# Mutations in a nanobody against a Streptomyces cobalamin-dependent protein

Target, a cobalamin-dependent protein from Streptomyces: MNDSVVIAVHPDHRATEPVGPVGTPAAAAGPVVLACVPGEQHSLALEALHAGLVELGLPTRMFGAAVPTEALTAAVRRLGPKAVLLWAQTRSTADLPLARHVADTRWGVKGARGHPAVLLGGPGWAGRPVRGMLRPPGLRDALGTLSALYDPLAPVTRS

Starting nanobody, numbered sequentially along its chain: QVQLQESGGGLVQAGGSLRLSCAASGTTFSEYNMGWYRQAPGKERELVAGISTVGATKYADSVKSRFTISRDNAKNTVYLQMNSLKPEDTAVYYCAARHYLDSSRLYWGQGTQVTVSS

All structures and binding effects described here are computed, and none are measured.

## A56→P

Binder A56, in CDR2, rests against target L149. A56→P seems to diminish predicted affinity, so the starting sequence remains the working design. The mutant finds no reliable pose, perhaps because proline restricts the backbone in a way this binding arrangement cannot accommodate.

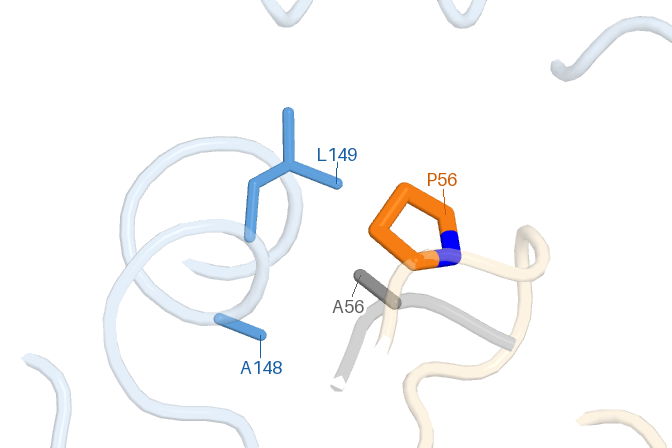
A56→P near target A148 and L149, with the old side chain gray, the new one orange and target residues blue. These views use one predicted model apiece and draw its polar contacts as dashes; the text counts only contacts that most of the models share.

## S103→H

Binder S103, in CDR3, contacts target P155 and V156. Predicted binding after S103→H remains comparable, and serine stays. Histidine meets target G144 instead, while binder R98 gains a hydrogen bond to the backbone of target P152. The gains and losses may simply cancel.

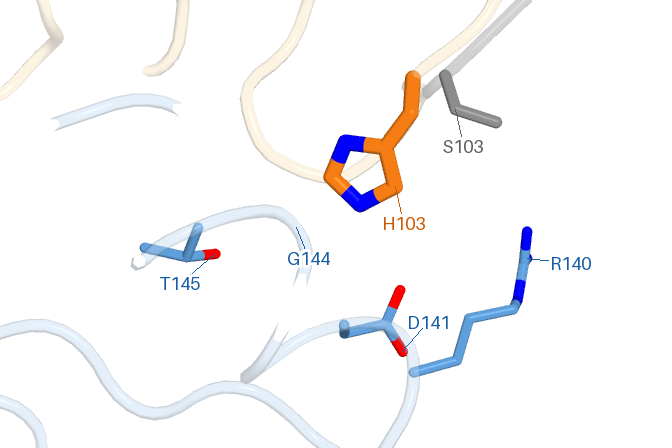
S103→H with target R140, D141, G144 and T145.

## G35→Y

Binder G35, in CDR1, only grazes target L153. With G35→Y, the binder is predicted to underperform the working design. No dependable pose emerges; an aromatic ring probably needs more room than glycine leaves.

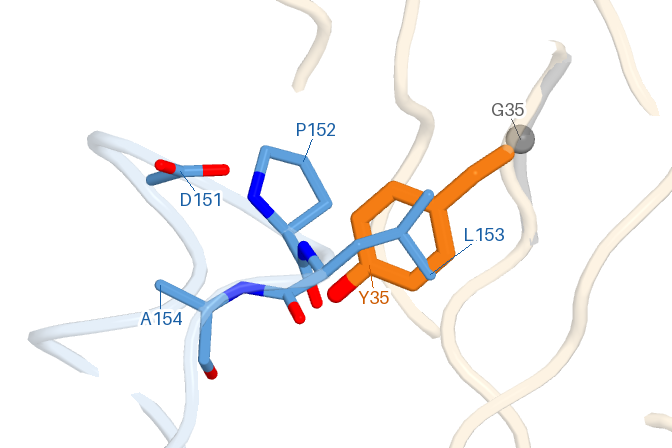
G35→Y with target D151, P152, L153 and A154.

## A97→P

Binder A97, at the base of CDR3, also brushes target L153. Once A97→P is introduced, the modelled interaction weakens. The mutant's placement is uncertain, possibly because proline removes a backbone NH that helps anchor the loop.

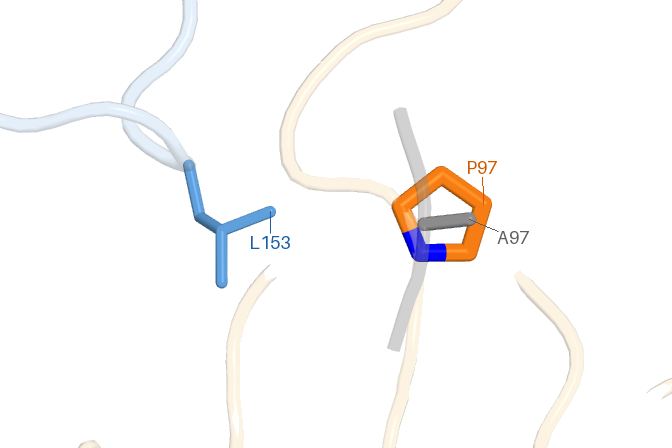
A97→P beside target L153.

## G50→D

Binder G50, in CDR2, has marginal contact with target P152. G50→D appears to lower predicted affinity, leaving no convincing pose. A carboxylate may be unwelcome beside a nonpolar proline and near the target's acidic D151.

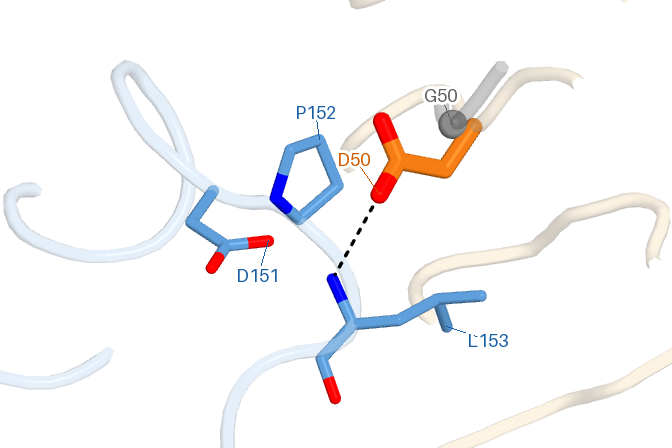
G50→D with target D151, P152 and L153.

## S103→T

Binder S103 still lies against target P155 and V156. Computed binding deteriorates after S103→T, and the mutant cannot be placed reliably. Since the larger histidine is tolerated, size alone is no explanation; threonine's branching next to the backbone might matter.

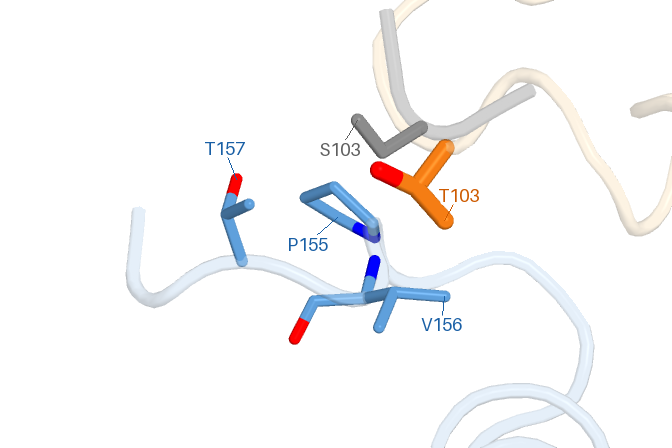
S103→T with target P155, V156 and T157.

## R98→W

Binder R98, in CDR3, contacts target L153 and P155 and hydrogen-bonds to the L153 backbone. The R98→W mutant is predicted to fall short of the working design and has no settled pose. A rigid indole probably cannot reproduce arginine's flexible reach to the target backbone.

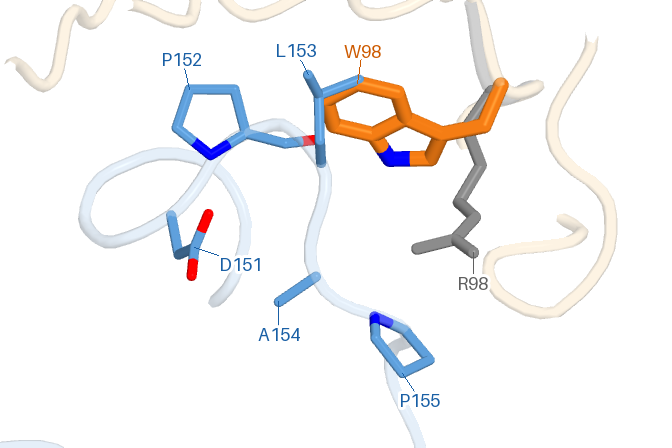
R98→W with target D151 through P155.

## L101→M

Binder L101, in CDR3, leans on target D141. With L101→M in place, the predicted interaction weakens and the pose becomes doubtful. The lone contact does not explain why such a conservative mutation fares poorly.

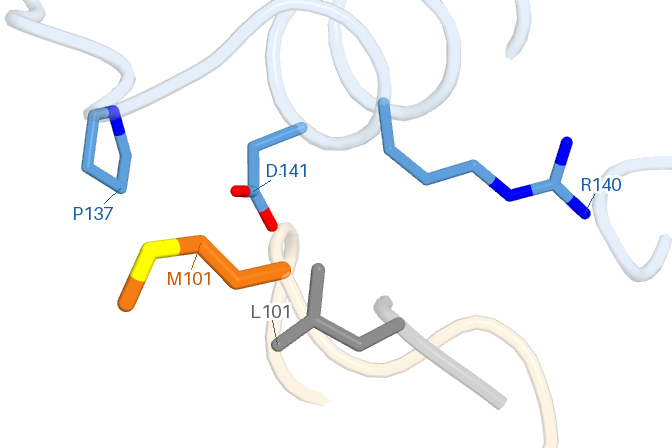
L101→M with target P137, R140 and D141.

## L101→D

The same binder leucine, next to target D141, now becomes an acid. L101→D seems to reduce computed affinity, with no trustworthy pose. Charge repulsion could contribute, but neutral methionine also loses ground, suggesting that leucine's shape matters. The working design is still the starting sequence.

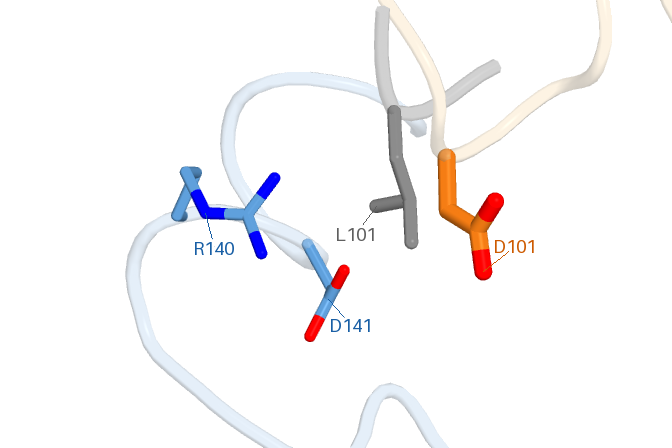
L101→D with target R140 and D141.

## Y100→I

Binder Y100, in CDR3, skims target D141, G144, T145 and V156. Predicted binding improves after Y100→I, and this mutant becomes the working design.

The pose shifts. I100 nestles among target L134, T145, A148 and L149, and its backbone hydrogen-bonds to T145. Binder E31 gains contact with target L134, while binder N33 and S52 gain hydrogen bonds to the backbones of target A148 and L149, respectively. In exchange, binder A56 leaves target L149, binder S103 leaves target V156, and binder R98 loses its bond to the target's L153 backbone. A compact, branched side chain probably fits this largely nonpolar patch better than tyrosine, letting the other loops settle around it.

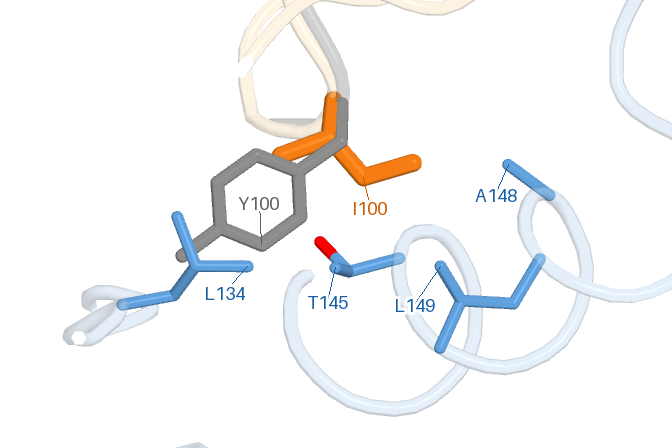
Y100→I with target L134, T145, A148 and L149, the old binder laid onto the new pose.

## V54→E

Binder V54, in CDR2, now touches target K82, A117 and L149. With V54→E, the binder is predicted to underperform the working design by a wide margin. No credible pose remains. Although K82 offers an opposite charge, partly burying glutamate against alanine and leucine likely costs more than a salt bridge could repay.

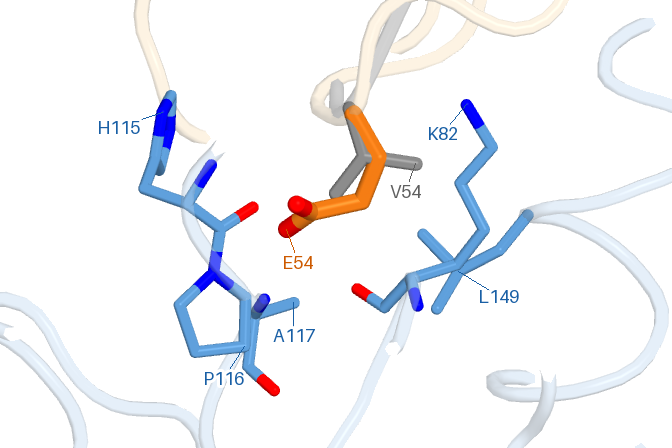
V54→E with target K82, H115, P116, A117 and L149.

## I100→M

Binder I100 sits among target L134, T145, A148 and L149. Once I100→M is introduced, the modelled interaction weakens sharply and the pose is unresolved. Both methionine and tyrosine fare worse than isoleucine, so the patch seems to select a short, branched shape as well as nonpolar character.

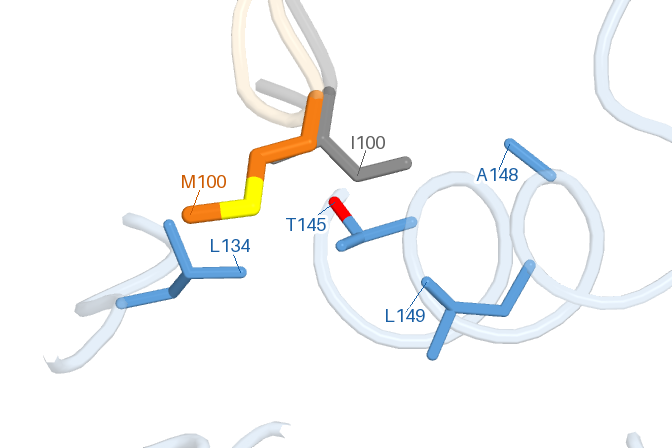
I100→M with target L134, T145, A148 and L149.

## S52→A

Binder S52, in CDR2, contacts target L149 and P152 and hydrogen-bonds to the L149 backbone. S52→A seems to diminish predicted affinity greatly, and no reliable pose is found. Alanine lacks only the hydroxyl, which points to that hydrogen bond as an important anchor.

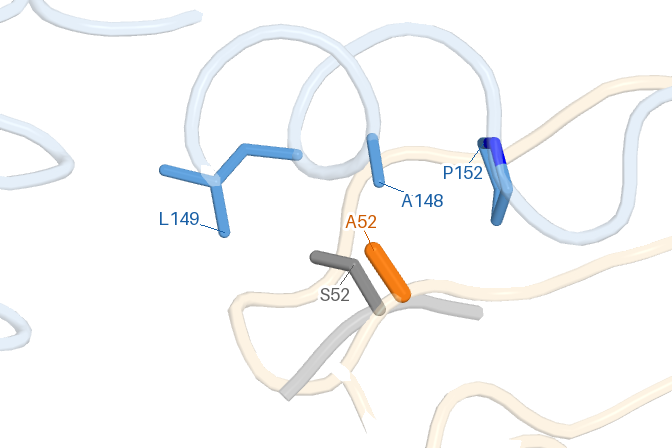
S52→A with target A148, L149 and P152.

## T53→L

Binder T53, in CDR2, scarcely reaches target L149. Computed binding improves after T53→L, which joins Y100→I in the working design. Leucine makes firm contact with L149. Binder N33 trades a hydrogen bond to the target's P152 backbone for contact with L153, and binder R98 gains a bond to the backbone of target A154. A larger, nonpolar side chain probably covers L149 more fully.

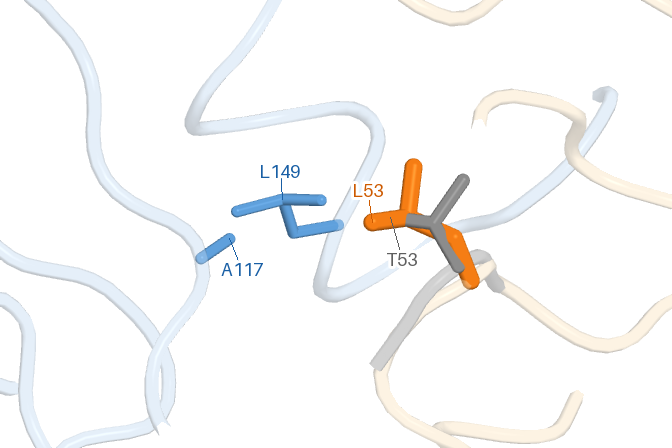
T53→L with target A117 and L149.

## A56→P after Y100→I/T53→L

Binder A56 now rests against target Y150. The A56→P mutant is predicted to outperform the working design and replaces it. Proline keeps the Y150 contact and adds target K82. The same mutation was unfavorable when position 56 faced L149, so the shifted pose probably gives its ring a more suitable setting, between an aromatic side chain and a lysine.

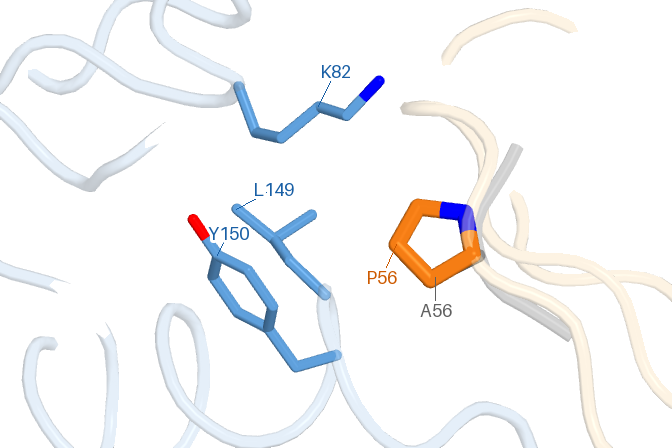
A56→P with target K82, L149 and Y150.

## L101→Y

Binder L101 now lies against target L134, R135, P136 and T145. With L101→Y in place, the predicted interaction weakens severely, and the mutant has no well-defined pose. The ring may crowd this site. Together with the methionine and aspartate mutants in the earlier pose, this suggests a preference for leucine's particular shape.

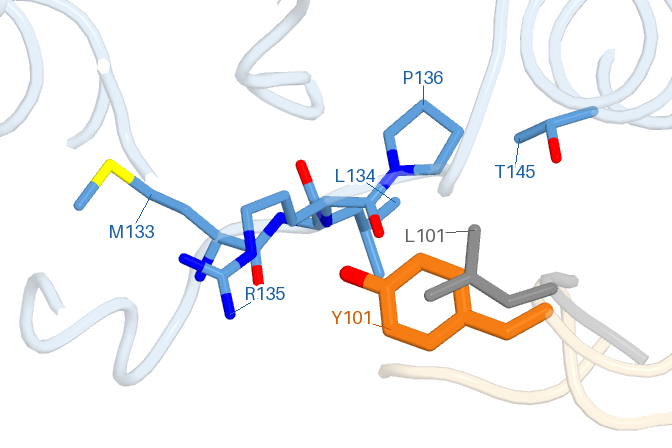
L101→Y with target M133, L134, R135, P136 and T145.

## S104→T

Binder S104, in CDR3, makes only glancing contact with target V156. S104→T seems to leave predicted affinity intact and is not adopted. Threonine has no persistent target contact, although binder V54 picks up target A117. Position 104 is probably too peripheral for an added methyl group to matter.

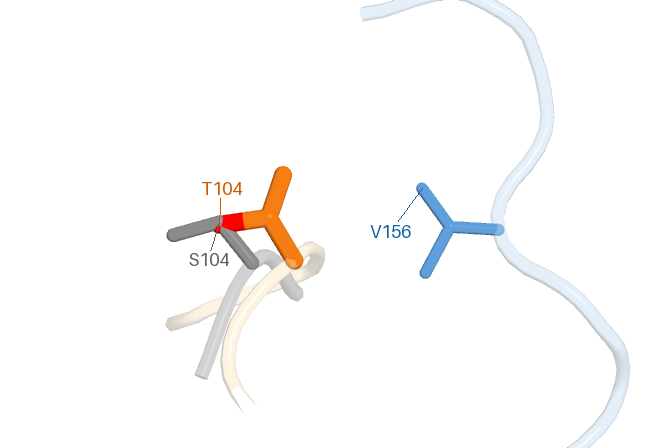
S104→T beside target V156.

## L53→I

Binder L53 presses against target L149. Predicted binding after L53→I remains comparable, so leucine stays. Isoleucine retains the L149 contact, while binder N33 loses touch with target L153. Nonpolar bulk appears to count for more here than the position of the branch.

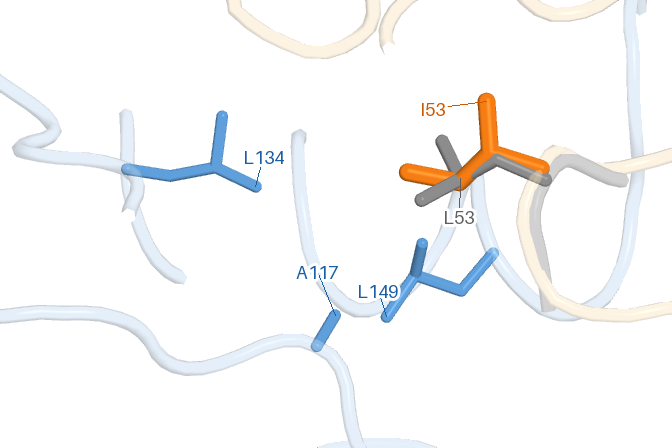
L53→I with target A117, L134 and L149.

## What the predictions favor

The best design carries T53→L/A56→P/Y100→I. It is predicted to bind far better than the starting nanobody, and its interface is modelled with confidence.

Final sequence: QVQLQESGGGLVQAGGSLRLSCAASGTTFSEYNMGWYRQAPGKERELVAGISLVGPTKYADSVKSRFTISRDNAKNTVYLQMNSLKPEDTAVYYCAARHILDSSRLYWGQGTQVTVSS

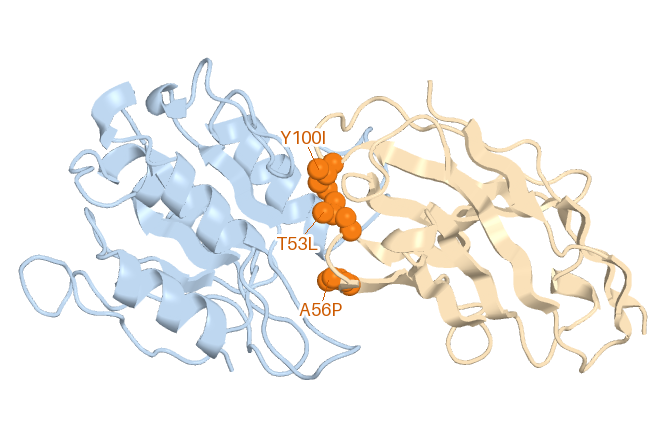
The final complex, with the target pale blue, the binder pale orange and the mutated side chains as orange spheres.

The predictions favor branched, nonpolar side chains over the patch formed by target L134 and the helical residues T145, A148 and L149. Binder position 100 does best with isoleucine, and 101 with leucine, which extends the contact to target R135 and P136. Target L149 is also covered by leucine or isoleucine at binder position 53 and valine at 54. Proline at binder position 56 helps in the later pose, where it meets target K82 and Y150.

Polar groups appear to hold this patch in register, largely through the target's backbone. Binder S52 bonds to target L149, binder N33 to target A148, and binder R98 to target L153 and A154. Mutants support keeping S52 and R98, whereas N33 is untested, as is the salt bridge from binder K58 to target D151.

The predictions disfavor acids at binder positions 50, 54 and 101, large aromatics at 35, 98 and 101, methionine at 100 or 101, proline at 97 and threonine at 103. Several of these were tried only in the starting pose, and position 56 shows that a mutation's predicted effect can reverse when its surroundings change.